Side-chain replacements in a minibinder against a Spirulina alpha/beta hydrolase

The starting design was a 67-residue, three-helix minibinder that lay against an alpha/beta hydrolase from Spirulina, mainly through its second and third helices. Nobody measured binding here; every structure and effect described came from computational prediction.

Target sequence, possibly one domain of the protein: MIMVNFSTVRSLALSSLLTTALLFPAAAAQAAQEVVITYGFLRHAIPVADLAEFAETGKQSPALGLLVGLSQQSPATLQMALTRTVPVNGLMMQGALQTREGETALTELGQIIHPNVEAERVPALRTALGNSALDGQVSLLEVMQNYPHDRMYVDGIKLMEAVARARPLIESVGDRLETVQSVLGALGF

Starting design: SKKKEKAATFALFYAVFQLVIAASDDDDEDEELRKKLYSIFNKLISKIASGKGEEGLEAFYDAVLGD

Computed backbone of the complex, before any changes:
């Protein structure tokens, strides 16, 4: 026997109103169901729910366990990578994502992280990053959870190329941090 | 200038993501590096949002590469 109580009716009504409001904007707010890592013709799909559980508990599903094993990274390092936040000003981030420079950044990131449809590469990332920034911080898991397509593809070859290209710059920032801060301060940063 | 802006944007986003992925939580030196990089990142975001993004990104690129 199914009992209907006052709390259940209120929850259903609130859910309907929220669902209707989300469906009227052209950009539906939905979470990715899977992250699909590609490496040439190789594909490996990991449910976002499995990544969220791993982030919270350290428990590895079979799909995630394969990725962890192939990455040669400790589970703790991967768990930290999913959950570590970058503090951001949410309004400034949303404003920046609308600019020409923001579109350039999203275009480049969209070569690596993308949906199945090329025209949606930039809008998907703008939505995911903009919504993730609303709480004042961004993490990888949060971006996945705000990605407005069923699948978030990650091009593993282009990711590794981008990492290799960025490594000298990361090292230079680390080696020159006080100089960088001084020069940027003098220029009004 | 579009080349510098593109390169600096790439490097900034991937430097931040690399620090998120690779940095140790239990090292005070890594935490101070992260805080300083986050401050630089947010100042660049503010410059971009205010319409001074090209100037900001070029300044960052030149300061990092010694140009």
């Amino acid at each position: 026997m199914i009992m209907v109580n006052f709390s259940t009716v209120r929850s259903l009504a609130l859910s309907s109103l929220l669902t209707t409001a989300l469906l009227f904007p052209a950009a539906a707010a939905q979470a990715a169901q899977e992250v699909v890592i590609t490496y040439g013709f190789l594909r490996h799909a990991i449910p976002v729910a499995d990544l969220a559980e791993f982030a919270e508990t350290g428990k590895q599903s079979p799909a995630l366990g394969l990725l962890v094993g192939l990455s040669q990274q400790s589970p703790a390092t991967l768990q930290m990578a999913l959950t570590r936040t970058v503090p951001v000003n949410g309004l400034m981030m949303q404003g920046a994502l609308q600019t020409r420079e923001g579109e350039t950044a999203l275009t480049e990131l969209g070569q690596i992280i993308h949906p199945n449809v090329e025209a949606e590469r930039v809008p998907a990332l703008r939505t995911a990053l903009g919504n993730s920034a609303l709480d004042g911080q961004v993490s990888l898991l949060e971006v996945m959870q705000n990605y407005p397509h069923d699948r978030m593809y990650v091009d593993g070859i282009k990711l590794m190329e981008a990492v290799a290209r960025a490594r000298p710059l990361i090292e230079s920032v680390g080696d020159r941090l006080e100089t960088v801060q001084s020069v940027l301060g003098a220029l009004g940063f | 200038s579009k080349k510098k802006e593109k390169a600096a944007t790439f490097a900034l986003f991937y430097a931040v993501f690399q620090l998120v992925i690779a940095a140790s939580d239990d090292d005070d030196e890594d935490e101070e590096l992260r805080k300083k990089l986050y401050s630089i990142f947010n100042k660049l975001i503010s410059k971009i949002a205010s319409g001074k993004g090209e100037e900001g990104l070029e300044a960052f690129y030149d300061a990092v590469l010694g140009d």

On the binder's second helix, Tyr38, Phe41 and Ile45 covered a greasy stretch of the target between Val86 and Met93, while Lys43, Leu44 and Lys47 gathered around the target's Phe189. On the third helix, Phe60, Ala63 and Val64 rested on the target helix bearing Leu169, Val173 and Val180. Each candidate was built on the best design so far, called the working design, and compared with it.

In the Lys43Met variant, the predicted bond with the target was about as strong as in the working design. The lysine, on the second helix, had leaned on the target's Phe189, whereas methionine lay against Leu184. Both side chains offer a long, flexible nonpolar stretch, so this may have been an even trade. Lys43 stayed.

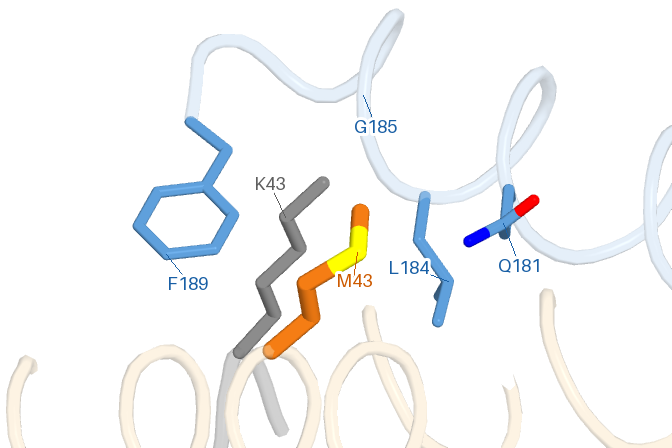
Lys43Met near the target's Leu184 and Phe189, with the old side chain in gray, the new one in orange and target residues in blue. The close-ups each come from a single predicted structure, whose polar contacts are dashed; only those that persist from model to model count as bonds in the text.

Here's what Gly56Ala did in the model: it left affinity essentially unchanged. This third-helix glycine had only grazed the target's Phe189, and alanine similarly grazed Leu184 and Leu187. The added methyl group apparently buried too little surface to matter, and it was not kept.

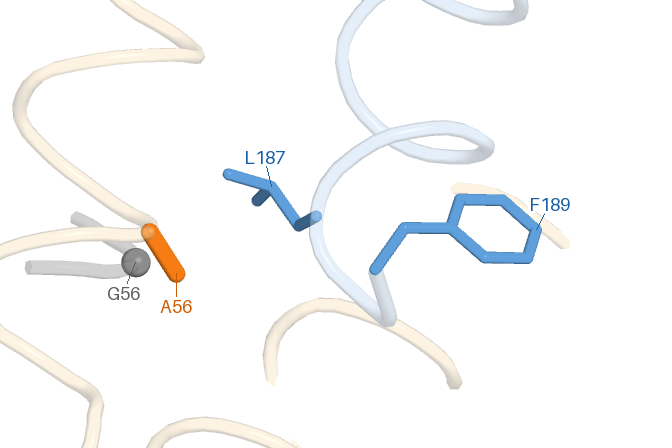
Gly56Ala beside the target's Leu187 and Phe189.

With Tyr14Arg, predicted target binding was diminished. Neither residue at this first-helix position held a steady contact with the target, yet the binder shifted its pose. Trading an aromatic ring for a charge may have disturbed the binder's own packing, but the contacts did not explain the loss.

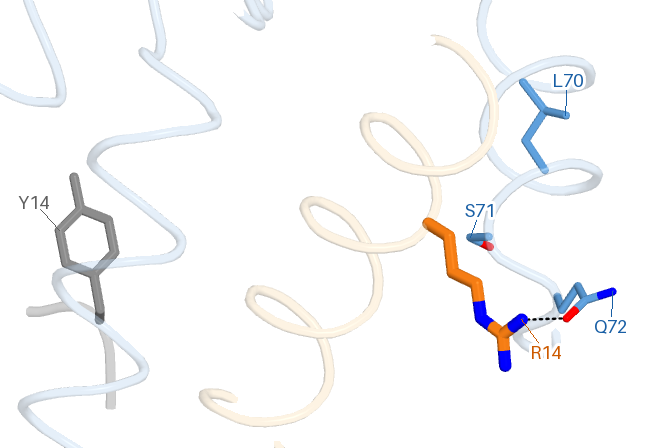
Tyr14Arg with the target's Leu70, Ser71 and Gln72, the old binder laid onto the new pose.

Carrying Glu5Ser, Ser24Thr and Leu44Arg, the binder was predicted to be much weaker than the working design. Position 5 stayed clear of the target, and the loop residue Thr24 gained a hydrogen bond from its backbone to the target's Arg84. Arg44 still lay on the target's Phe189, as leucine had, but the pose moved. A charge beside that ring was a plausible culprit, although this candidate could not separate the replacements.

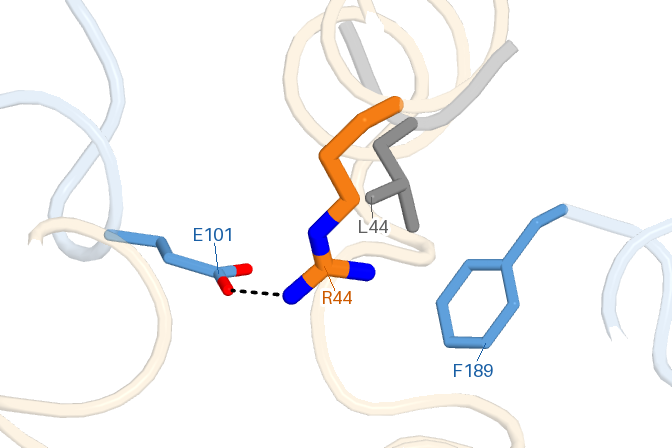
Leu44Arg with the target's Glu101 and Phe189.

In the variant with Ala49Leu, Ala63Tyr and Val64Gln, the modelled bond was far weaker. No reliable placement emerged, so there were no new contacts to read. Ala49 had fitted against the target's Met92 and Ala96, Ala63 against Val180 and Val183, and Val64 against Leu169 and Val173. All the replacements were larger, which suggested crowding without showing where.

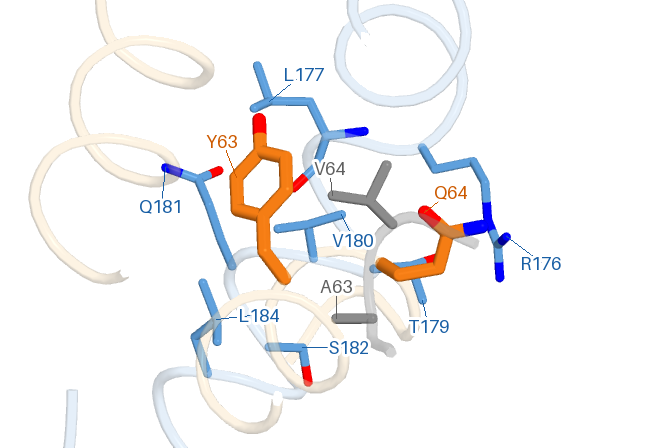
Val64Gln and Ala63Tyr near the target's Arg176, Val180 and Leu184, the variant laid onto the earlier design's pose.

Together, Ala11Gly, Arg34Ile and Leu57Met lowered predicted affinity. Ile34 removed a positive charge close to the target's Arg84, but also gave up most of the packing there. Met57 settled against the target's Glu101, which leucine had only brushed, and Gly11 skimmed Ala105. Meanwhile the binder's Phe41 lost the target's Met93. Whatever the relief of charge repulsion offered, it did not rescue this combination.

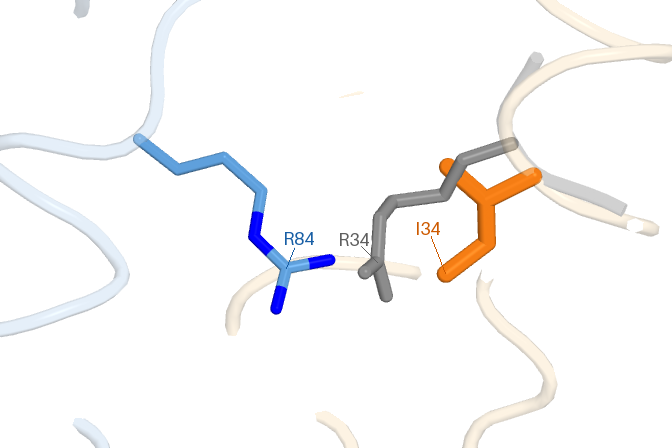
Arg34Ile next to the target's Arg84.

For the mutant with Glu5Asp, Phe13Trp and Phe41Tyr, computed binding was reduced. Position 5 again made no steady contact, while Trp13 newly reached the target's Leu169 and Ile170. Tyr41, however, lost the hold that phenylalanine had on the target's Val86, Val88 and Met93. A hydroxyl is costly to bury in such a greasy patch, making it a reasonable, though unisolated, suspect.

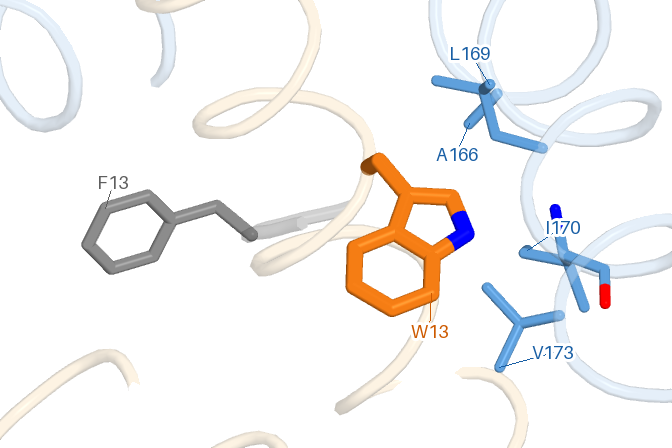
Phe13Trp by the target's Ala166, Leu169, Ile170 and Val173, the old binder laid onto the new pose.

Carrying Gln18Tyr, Ile21Ser and Glu55Lys, the design was probably a stronger binder, according to the model. Gln18 and Ile21, on the first helix, had made no steady target contact. Tyr18 now packed on the target's Val86 and Leu140 and hydrogen-bonded to the backbone of Ala81, Arg84 and Leu140, while the backbone of Ser21 bonded to Arg84. Lys55 had no lasting contact, where glutamate had brushed the target's Leu187.

Tyrosine suits a site that combines nonpolar surface with available backbone groups, because its ring can cover one while its hydroxyl reaches the other. It looked like the main contributor, but was never tested alone. All three replacements entered the working design.

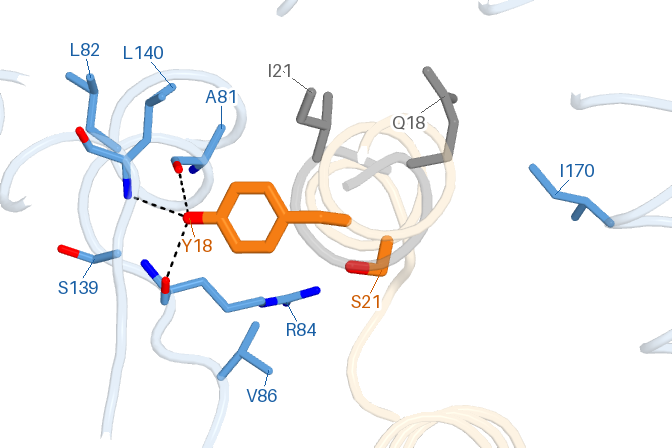
Gln18Tyr and Ile21Ser among the target's Ala81, Arg84, Val86 and Leu140.

In the Ile45Trp variant, the predicted bond was far weaker than in the working design. Isoleucine had sat on the target's Met92 and Met93. Tryptophan kept Met92, left Met93 and spread to Ala96, Gly102 and Ala105, while the binder's Lys4 and Ala11 lost the target's Thr104 and Leu109, respectively. The large ring seemed to wedge the first helix away, so touching more residues did not mean fitting better.

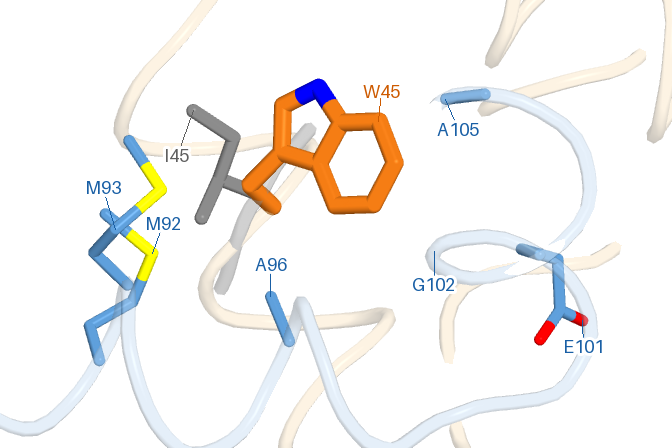
Ile45Trp amid the target's Met92, Met93, Ala96, Gly102 and Ala105.

Here's what Ala11Leu did: it lowered predicted affinity. Alanine had nestled against the target's Ala105 and Leu109, but leucine found no steady contact, and the binder's Lys4, Ala7 and Leu12 lost packing too. The first helix presumably lay too close to the target here to accommodate a bigger side chain.

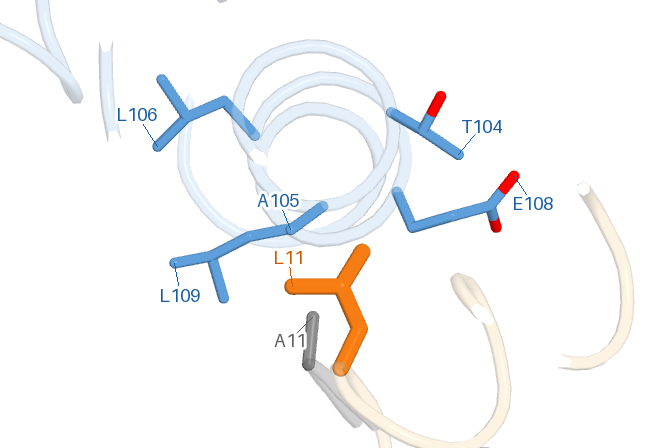
Ala11Leu facing the target's Ala105, Glu108 and Leu109.

With Ser21Phe, modelled target binding dropped. The ring packed on the target's Leu140, but the backbone hydrogen bond to Arg84 disappeared and the pose shifted. The binder's Lys4 and Ala7 came off the target's Thr104, and a new salt bridge from the binder's Glu5 to the target's Arg100 evidently did not compensate.

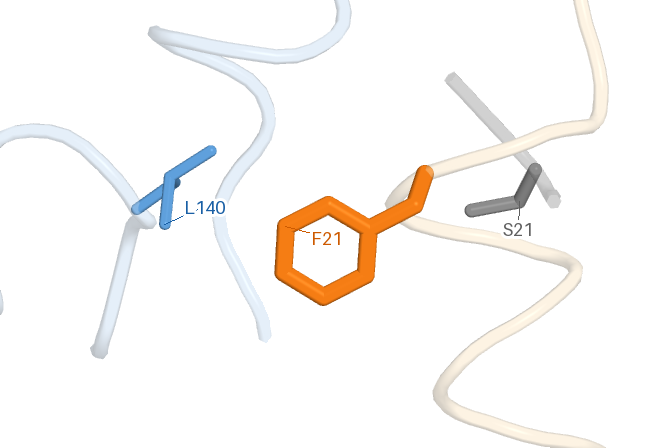
Ser21Phe near the target's Leu140, the old binder laid onto the new pose.

Carrying Ser21Lys, the binder was expected to be much weaker than the working design. Lysine merely grazed the target's Gln73 and Thr77, and the bond to Arg84 was again lost. Since isoleucine, phenylalanine and lysine all lacked that bond, a small residue probably let the backbone approach. Positive charge near the arginine may have added to lysine's penalty.

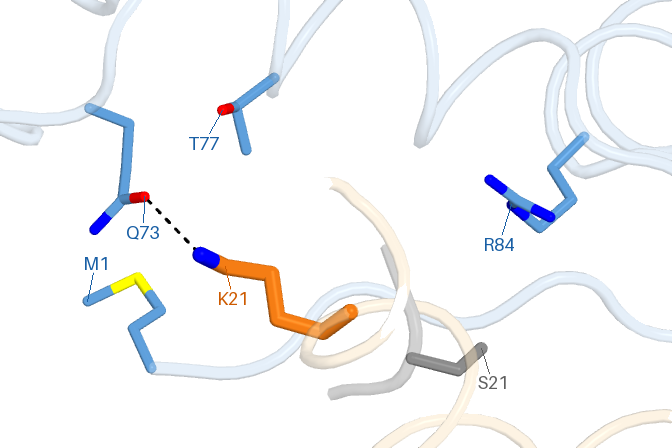
Ser21Lys with the target's Gln73, Thr77 and Arg84.

In the variant combining Leu12Val, Leu33Ala and Ala49Val, the computed bond was far weaker. Val12 lost leucine's contact with the target's Glu108, and Ala33 hardly reached Leu177, where leucine had packed. Val49 met the same target residues as alanine, Met92, Gly95 and Ala96. Shortened leucines or a crowded position 49 could each have contributed.

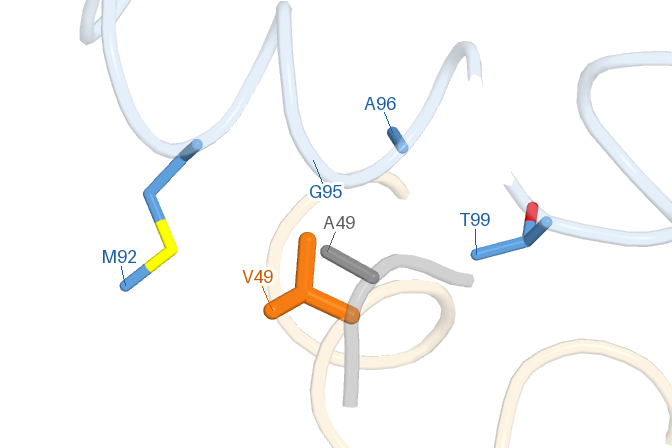
Ala49Val against the target's Met92, Gly95 and Ala96.

What Leu44Lys did on its own was to cut predicted affinity sharply. Leucine had packed on the target's Phe189, and with lysine the model could not place the binder with confidence. This agreed with the earlier candidate containing Leu44Arg and suggested that the position needed an uncharged, hydrophobic side chain.

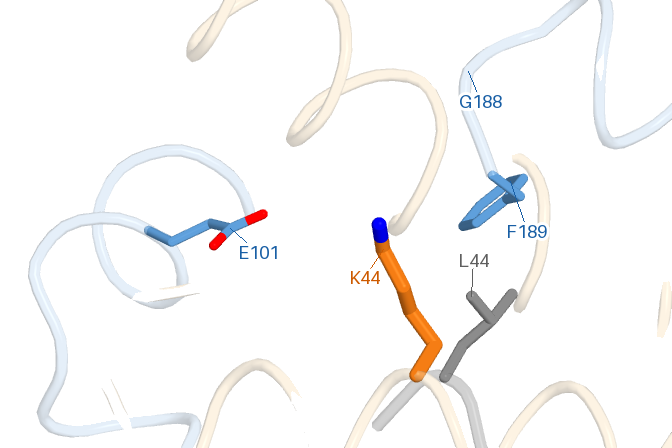
Leu44Lys with the target's Glu101, Gly188 and Phe189.

For mutant Leu33Gln, predicted binding was diminished. Glutamine still lay on the target's Leu177, but the binder's nearby Leu37 lost Val173, despite a new salt bridge between the binder's Lys36 and the target's Glu178. A polar amide was probably a poorer partner for this nonpolar surface, consistent with the earlier loss when alanine stood here.

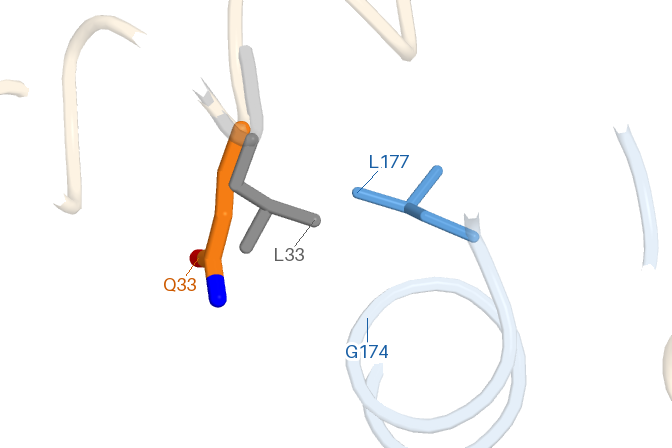
Leu33Gln beside the target's Gly174 and Leu177.

Carrying Leu19Arg, the design was probably a weaker binder, by the model's estimate. Leucine had lightly touched the target's Leu159, whereas arginine brushed Arg84. The pose shifted, and the binder's Lys4 and Ala7 lost their packing on the target's Thr104. Bringing like charges together may have helped unseat the first helix.

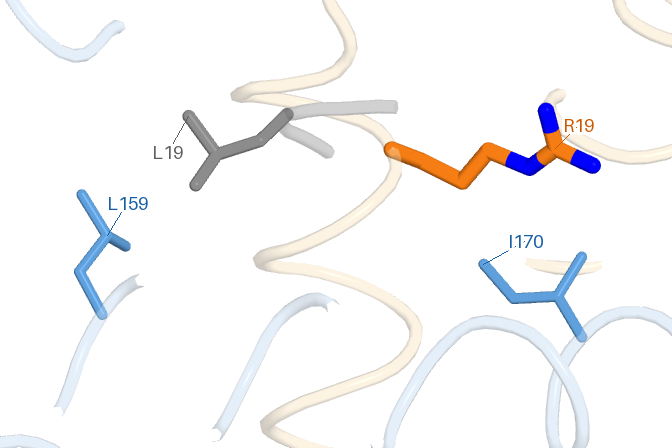
Leu19Arg near the target's Leu159 and Ile170, the old binder laid onto the new pose.

In the Val16Gly variant, the predicted bond was stronger than in the working design. Valine had packed on the target's Ala162, Val163, Ala166 and Ile170, and glycine only skimmed the last two. However, the binder's Leu12 moved from the target's Glu108 onto Arg165 and Ala166, and Tyr18 gained packing on Ala81. Glycine usually destabilizes a helix, but here removing the side chain may have let its neighbours seat better. Gly16 joined the working design.

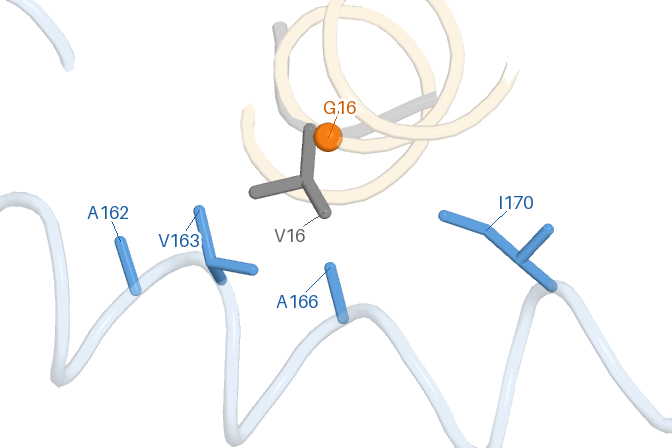
Val16Gly opposite the target's Ala162, Val163, Ala166 and Ile170.

Here's what Lys3Ser, Ala15Ile and Lys47Ala did together: they greatly lowered predicted affinity. Position 3 remained out of contact, and Ala47 still met the target's Phe189. Ile15 packed on the target's Ile170, where alanine had just touched Leu109. The pose shifted, pulling the binder's Lys4, Ala7 and Ala11 off the target's Thr104 and Ala105. Extra bulk on the first helix was a possible cause, though not an isolated one.

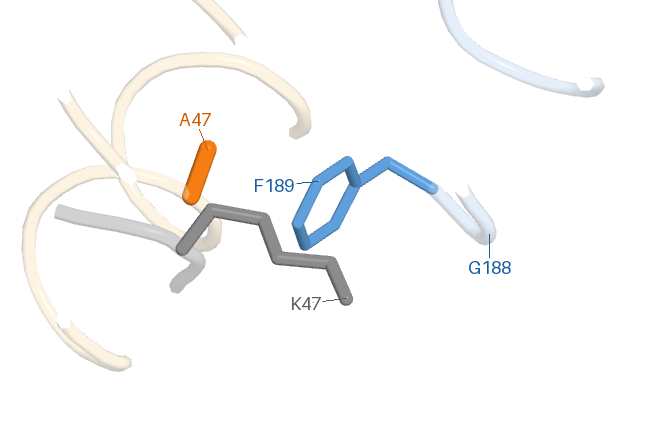
Lys47Ala beside the target's Gly188 and Phe189.

The best design overall therefore carried Val16Gly, Gln18Tyr, Ile21Ser and Glu55Lys. It was predicted to bind far better than the start, with a confidently modelled interface.

Final design: SKKKEKAATFALFYAGFYLVSAASDDDDEDEELRKKLYSIFNKLISKIASGKGEKGLEAFYDAVLGD

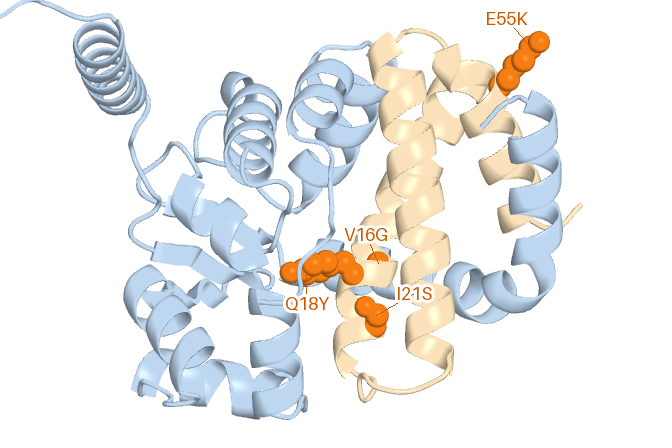
The whole final complex, with the target pale blue, the binder pale orange and side chains that differ from the start as orange spheres.

The predictions favored a closely seated first helix. Its Tyr18 supplied both packing and hydrogen bonds around the target's Ala81, Arg84, Val86 and Leu140, while Leu12, Phe13, Phe17 and Val20 covered the target helix from Ala162 to Val173. Small residues suited binder positions 11, 16 and 21, although Ser21's bond to the target's Arg84 was not among the final contacts.

On the second helix, the predictions favored hydrophobic side chains of moderate size: Leu33 on the target's Leu177, Leu44 on Phe189, and Ile45 on Met92 and Met93. Keeping the binder's Phe41, Ala49, Ala63 and Val64 also looked sensible, though that evidence came only from combined replacements. The things to avoid were bulk at binder positions 11, 21 and 45, positive charge at 14, 19, 21 and 44, and a polar group at 33. Against this target, a new contact tended to count for little when it displaced the packing around it.